Target, a DUF4352 domain-containing protein from Enterococcus: MDRAEYSANFSEDWNGLTTNINKVVIVELSDDEIEMQGLENKYDVQVYFEITNNSDMDFDTYPDQATMVVEGQQIEAEMFLSDSIGGEILSGVTKEGIVTFSVPKIEDVSNVSNIRLKWSASYDIENYDEDNYKDFDVTFDLTK

Starting design, a 64-residue minibinder: MKLTEEERQAIKSLREEYEEKREKVPKRTREPNLKETLKIDEEARKRFAELISPILERIWEEEQ

Backbone model:
Amino acid sequence: MDRAEYSANFSEDWNGLTTNINKVVIVELSDDEIEMQGLENKYDVQVYFEITNNSDMDFDTYPDQATMVVEGQQIEAEMFLSDSIGGEILSGVTKEGIVTFSVPKIEDVSNVSNIRLKWSASYDIENYDEDNYKDFDVTFDLTK
Amino acid sequence: MKLTEEERQAIKSLREEYEEKREKVPKRTREPNLKETLKIDEEARKRFAELISPILERIWEEEQ
């Protein structure tokens, strides 16, 4: 197993919902680890989310259903390998956890410069008169 | 980690069942589909944990 840990300094606030991504870990899996996952991909990309609801509203957010682009590959988050941080986040609550992507090929786990992530958040979605839905689509640098 | 053939097939079957359930969710551009997929995912996580826990315990005991 080969492993590289990166800093990512992503922080965005949307109507009091603050999403931080401060760490990304990229792992080359052993054959035994691949077999235990029940998959065939050799690499995991692990994205560390911290999400805080600083507002008076309740939000829904779905980072554990994110899409990632890395080295020209479009990968959906792997539910079985991710923490359950998606869904409702009540006023005043912080959730944190790892969202994992099972990736077929990484050229060099120690030399990945960026990733792109897409996920969503919303509040009060029955009110069609408000701009209450956010599609996050962000590319951020990975540094050591 | 040395999975038995039965254990390996159980993991694959669980993943296949999950993928089939996810494919049946109607595609929409708004959040209702994401909540429905969340429910499917939470059920799958529970079943996966229940499947994996005794496998890990067996492997641990055999390596003692």
């Amino acid at each position: 197993m080969d492993r590289a840990e990166y800093s990512a300094n992503f922080s965005e606030d949307w109507n009091g919902l603050t999403t931080n991504i401060n760490k990304v870990v990229i792992v080359e899996l052993s054959d035994d680890e691949i077999e235990m996952q029940g998959l065939e991909n050799k690499y995991d990309v692990q994205v560390y989310f911290e999400i805080t609801n600083n507002s008076d509203m309740d939000f829904d957010t779905y980072p554990d259903q994110a899409t990632m682009v890395v080295e020209g590959q479009q990968i959906e988050a792997e539910m079985f390998l991710s923490d359950s941080i998606g869904g409702e986040i009540l006023s005043g609550v912080t959730k944190e956890g790892i969202v994992t992507f099972s990736v077929p090929k990484i050229e060099d786990v120690s030399n990945v410069s960026n990733i792109r992530l897409k996920w969503s958040a919303s509040y009060d979605i029955e009110n069609y008169d408000e701009d209450n839905y956010k599609d996050f689509d962000v590319t951020f640098d990975l540094t050591k | 980690m040395k999975l038995t053939e039965e254990e390996r097939q159980a993991i694959k079957s669980l993943r296949e069942e999950y993928e089939e359930k996810r494919e049946k969710v109607p595609k929409r551009t708004r959040e209702p589909n994401l909540k429905e997929t969340l429910k499917i995912d939470e059920e799958a996580r529970k079943r996966f944990a229940e499947l994996i826990s005794p496998i890990l315990e067996r492997i641990w005991e055999e390596e003692q």

The site on the target spans a helical stretch (D32, E35, M36, Q37), loops that mix acidic side chains (D60, D64, E78) with hydrophobic ones (L39, Y62, M79, F80), and the strand residues S120, S122 and Y133. The binder meets it with an N-terminal loop and two helices. All structures and effects on binding described here come from computational prediction, not from laboratory tests. Each design is built on and compared with the reference, the best design so far, which is initially the starting sequence.

Taken alone, the E31→R variant may well bind the target as tightly as the reference. Binder E31, in helix 2, hydrogen-bonds to target Y62 and S122 and packs on Y62 and I125, but sits near the like charge of D60. Arginine gives up these contacts and leans on target Y133, while binder I55 picks up target M36. Relief from the repulsion may offset the lost bonds.

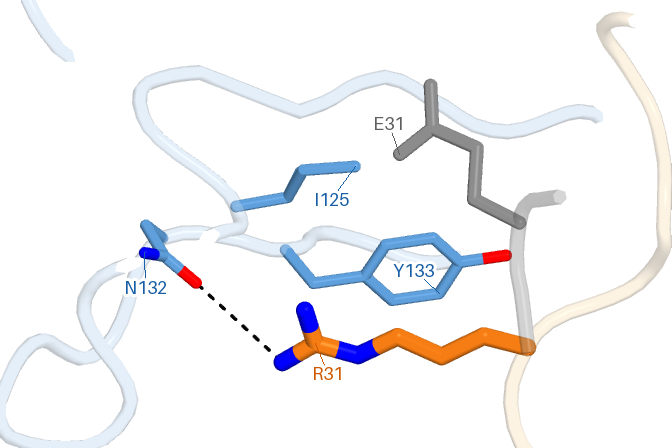
E31→R near target I125, N132 and Y133, with the old binder laid onto the new pose (old side chain gray, new one orange, target residues blue). These views use one predicted model apiece and draw its polar contacts as dashes; the discussion ignores those that don't recur across predictions.

Next the binder carries L3→M, which is predicted to match the reference. In the N-terminal loop, either side chain rests against target E35 and M36. Methionine is similarly hydrophobic and close in size, so it plausibly covers the same patch.

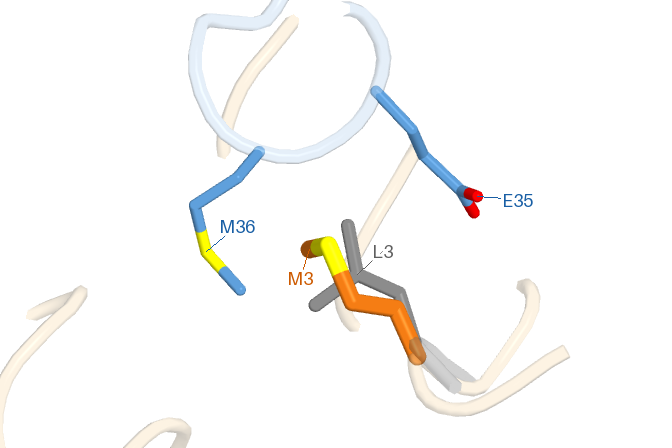
L3→M beside target E35 and M36.

For mutant K35→R, computed binding is preserved. Binder K35, in helix 2, forms a salt bridge with target D60. Arginine keeps the positive charge and the bridge, and its larger head group brings no evident advantage.

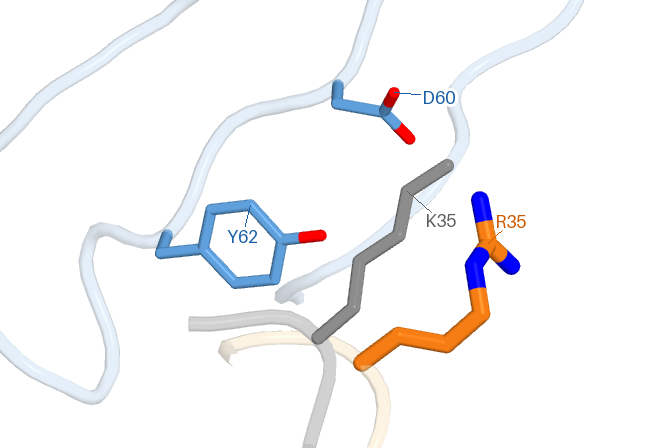
K35→R with target D60 and Y62.

With R8→K, predicted affinity stays put. Binder R8, in helix 1, pairs with target E35, and lysine is long enough to make the same salt bridge.

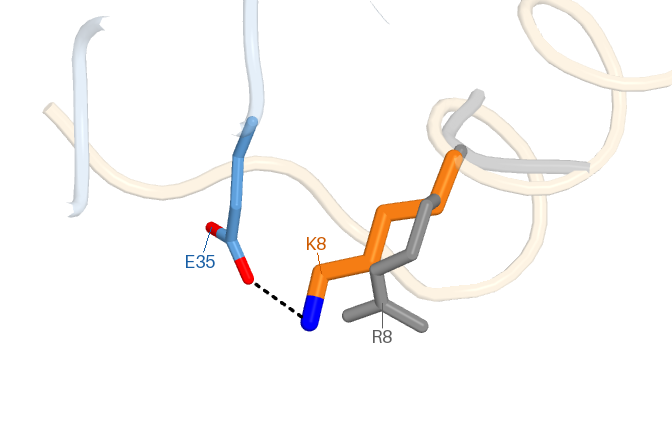
R8→K with target E35.

The model says L34→F leaves the interface about as strong. Binder L34, in helix 2, packs on target Y62 and hydrogen-bonds through its backbone to Q65. Phenylalanine packs on both but loses that bond, and binder E31 lets go of target S122. The added packing may only balance these losses.

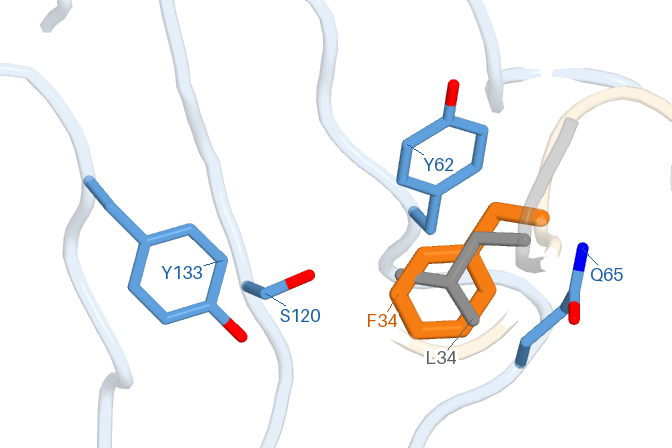
L34→F among target Y62, Q65, S120 and Y133.

On its own, R8→G is expected to bind about as tightly as the reference. Glycine has no side chain to reach target E35, so the salt bridge disappears with nothing in its place. That charge pair apparently contributes little, as is common when water competes for both partners.

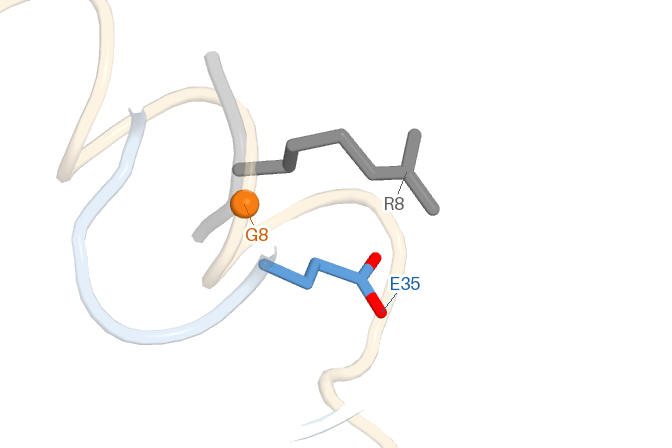
R8→G with target E35.

The design carrying R45→N matches the reference in predicted binding. Binder R45, in helix 2, forms a salt bridge with target D64, packs on M79 and S84, and hydrogen-bonds to the backbone of M79 and S82. Asparagine keeps only the backbone bonds, while binder I55 gains contact with target M36. A small neutral amide thus seems able to do the essential work here.

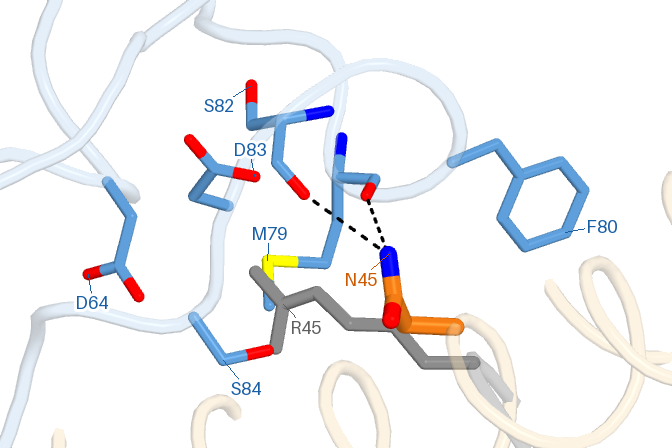
R45→N near target D64, M79, F80, S82, D83 and S84.

In mutant R22→G, modelled binding is sharply diminished. Binder R22, in helix 1, only grazes target Q65, yet with glycine the binder finds no reliable placement. The contacts do not explain this. Glycine's flexibility may destabilize the helix.

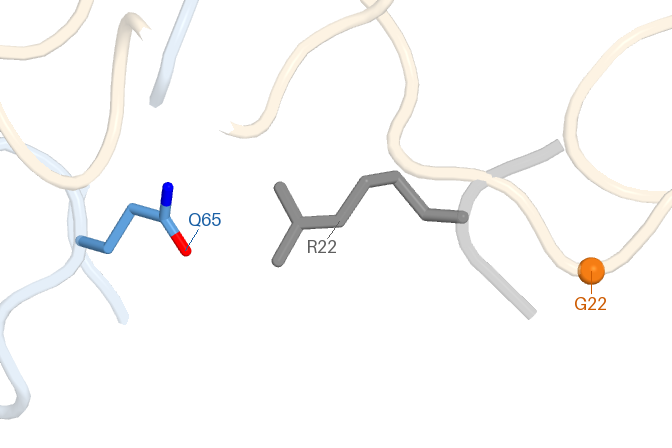
R22→G near target Q65, with the variant laid onto the earlier design's pose.

After E31→L, affinity will probably stay where it is. Leucine makes no lasting contact with the target, so both the glutamate's hydrogen bonds and its repulsion from target D60 vanish. Together with the arginine result, this suggests that position 31 adds little on balance.

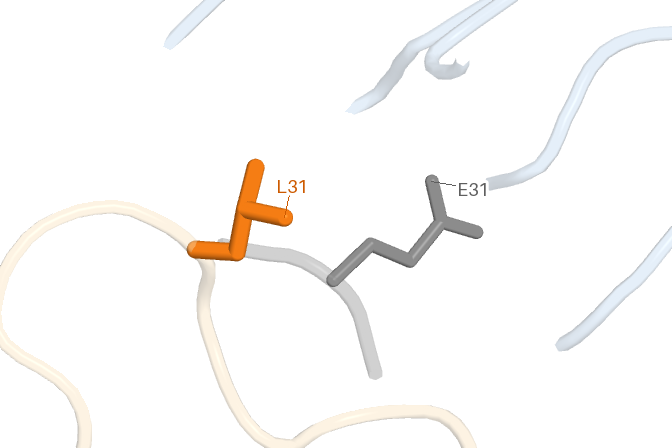
E31→L, with the old binder laid onto the new pose and no target residue close enough to draw.

According to the model, R15→S greatly weakens the interface. Binder R15, in helix 1, hydrogen-bonds to the backbone of target Q37, lies against G38, L39 and F80, and forms a salt bridge with E78. With serine, no dependable pose emerges. It is probably too short to span these partners, and it has no charge to offer E78.

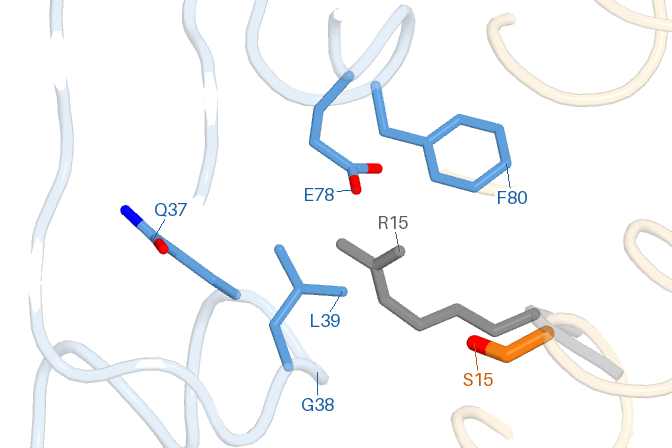
R15→S with target Q37, G38, L39, E78 and F80.

The R15→Y variant may well bind far less tightly than the reference. Again the model cannot settle on a complex. Tyrosine has bulk and a hydroxyl, but its stiff, neutral ring seems a poor substitute for a flexible chain that reaches both target Q37 and E78.

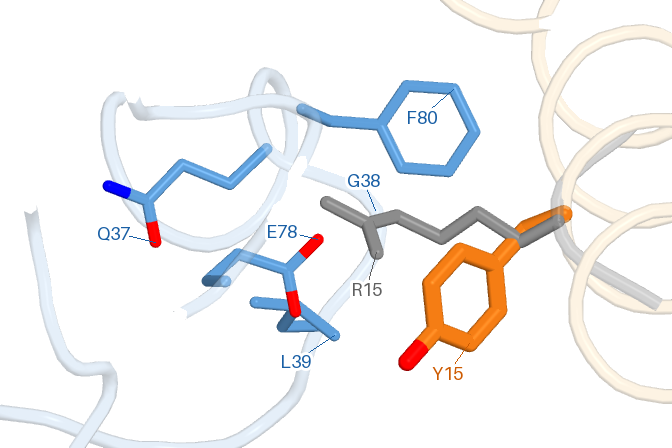
R15→Y near target Q37, G38, L39, E78 and F80, with the variant laid onto the earlier design's pose.

A binder carrying L34→K is computed to perform like the reference. Lysine still packs on target Y62, presumably through its hydrocarbon stem. The backbone bond to target Q65 goes, and binder E42 gains a hydrogen bond to target S84.

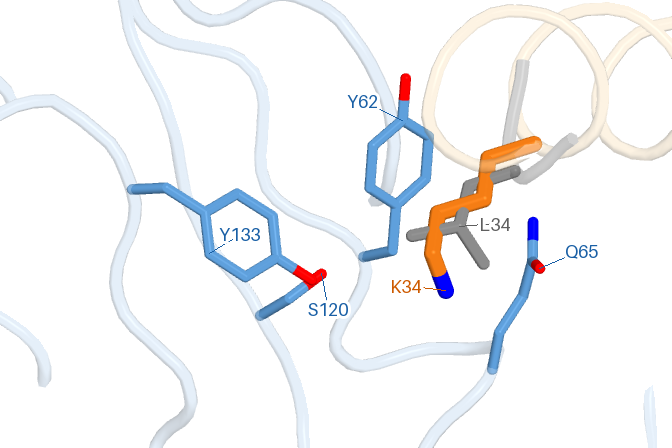
L34→K among target Y62, Q65, S120 and Y133.

Mutant L34→Q preserves predicted binding. Glutamine keeps the leucine's contacts, adds packing on target Q65 and hydrogen-bonds to S120. Elsewhere, binder K35 loses its bridge to target D60, binder T37 trades its hydrogen bond to Q65 for packing, and binder E19 nears the like charge of target E78. The gains and losses may cancel.

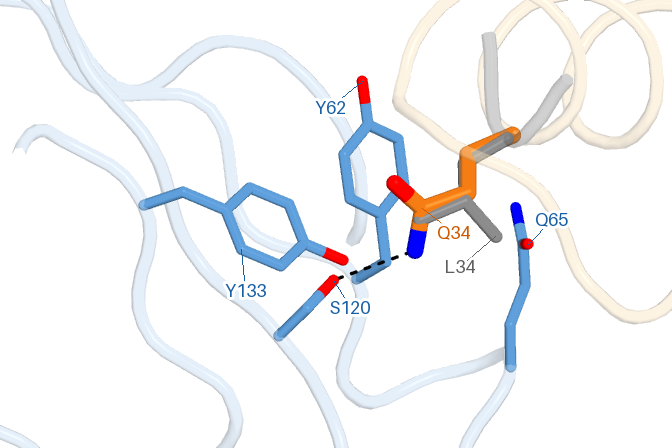
L34→Q among target Y62, Q65, S120 and Y133.

With L14→Y, affinity will probably decrease. Binder L14, in helix 1, packs on target F80, whereas the tyrosine variant has no trustworthy pose. A larger ring with a polar tip may not fit the space that leucine fills beside F80.

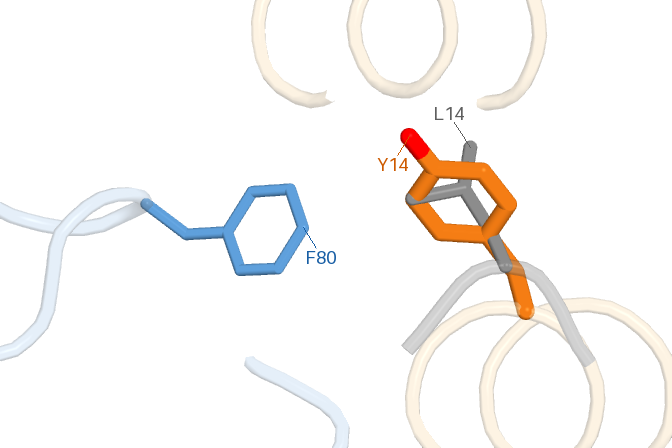
L14→Y beside target F80.

The model says F48→W greatly strengthens the interface. Binder F48, in helix 2, packs on target F80. Tryptophan keeps that contact and extends to Q37, so its broader ring probably fills this area more completely. Binder I55 also gains target M36, though that contact has appeared before without benefit. Binder E31 loses its bond to target S122, and binder L38 its contact with target G86. This design becomes the reference, and W48 is carried forward.

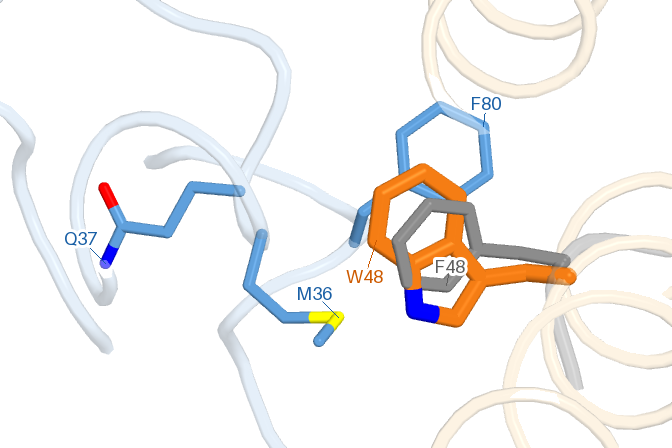
F48→W with target M36, Q37 and F80.

Added to this reference, R15→K may well bind far less tightly. Lysine keeps the bond to the target Q37 backbone and the packing on G38 and F80, but loses L39 and the salt bridge with E78. Other contacts shift too: binder I55 leaves target M36, binder T29 makes a backbone bond to target Y133, and binder E31 sits by target I125 and the like-charged D60. Positive charge alone seems insufficient, and all three replacements point to a need for arginine's reach and broad guanidinium group.

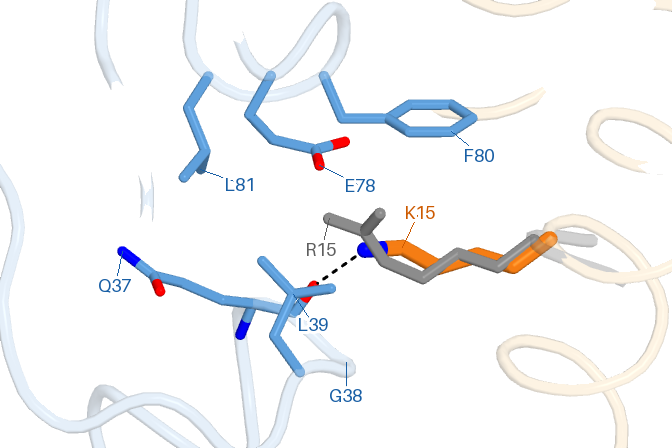
R15→K with target Q37, G38, L39, E78, F80 and L81.

The design carrying M1→S is predicted to outperform the reference by a wide margin. In the reference, binder M1 in the N-terminal loop only packs on target E35. Serine hydrogen-bonds to it, and a small polar residue plausibly suits this acidic neighbour better than a hydrophobic one.

Distant contacts also move, so the new bond may not be the whole cause. Binder R22 and E31 gain packing on target M79 and I125 respectively, and binder L34 makes its backbone bond to target Q65. Binder T37 loses its bond to Q65, and binder R45 its packing on target M79 and S84. The reference now carries both S1 and W48.

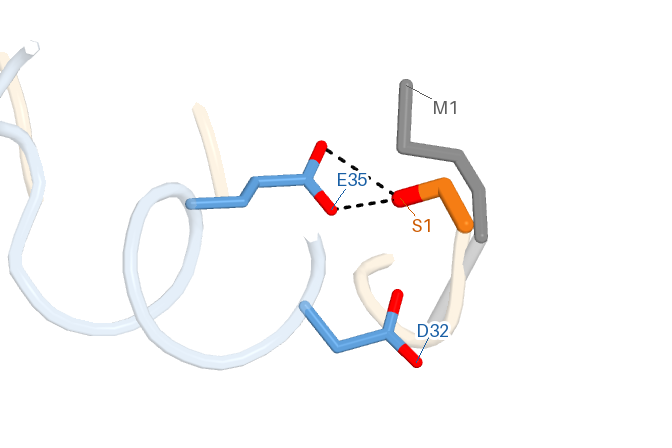
M1→S with target D32 and E35.

In mutant L34→P, computed binding is preserved. Proline retains the packing on target Y62 and the backbone bond to Q65, although binder R30 and E31 lose their packing on target Y133 and I125 respectively. Proline often disrupts helices, but a position this early in helix 2 may accommodate it. Every residue tried here still touches Y62.

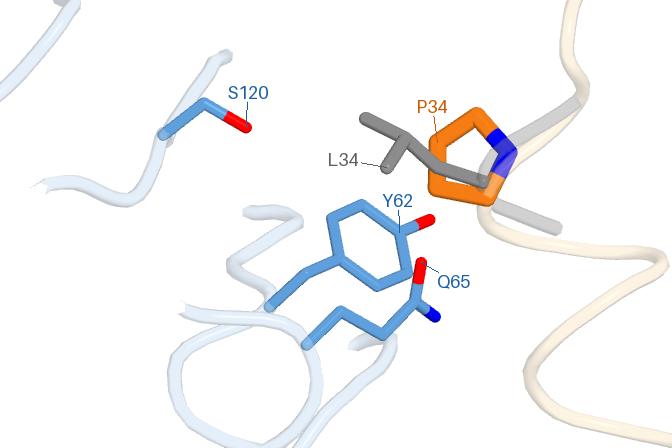
L34→P among target Y62, Q65 and S120.

In the event of R45→Y, predicted affinity falls steeply. In the current reference, binder R45 packs on target D64, F80 and S82, forms a salt bridge with D64, and hydrogen-bonds to S84 and the backbone of M79 and S82. Tyrosine only packs on S82 and D83 and bonds to D83. New packing of binder I11 on target M36, and of binder E31 on target D60 and Y62, does not compensate. Asparagine also lacked the salt bridge but kept the backbone bonds, so losing those is the likelier cause, though the two swaps were made on different references.

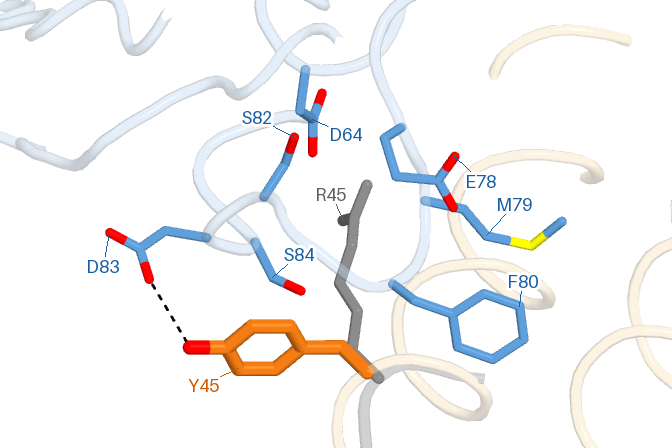
R45→Y near target D64, E78, M79, F80, S82, D83 and S84.

The best design combines M1→S + F48→W and is predicted to bind far better than the start, with a confidently modelled interface.

Final sequence: SKLTEEERQAIKSLREEYEEKREKVPKRTREPNLKETLKIDEEARKRWAELISPILERIWEEEQ

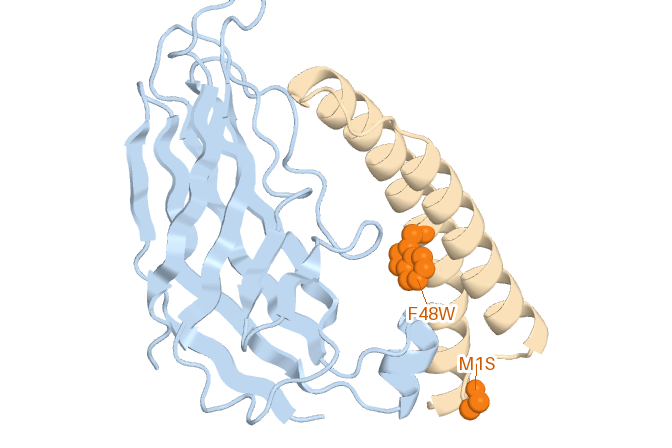
The final complex, with the target pale blue, the binder pale orange and the side chains that differ from the start as orange spheres.

The predictions favor a binder built around target F80, which binder L14, R15, Y18, A44, R45 and W48 all contact. They favor tryptophan at 48, spanning target Q37, F80 and L81, and a compact hydrophobic residue such as leucine at 14. Position 15 calls for arginine, linking the target Q37 backbone to E78. Position 45 suits a side chain that can hydrogen-bond to the backbone of target M79 and S82, as arginine and asparagine do. At position 1, serine is preferred to methionine beside target E35.

Binder positions 8, 31 and 34 tolerate varied chemistry, and 3 and 35 accept conservative swaps, all without predicted gain. The predictions argue against tyrosine at 14 or 45, against serine, tyrosine or even lysine at 15, and against glycine at 22, despite how little that position touches the target in the starting design.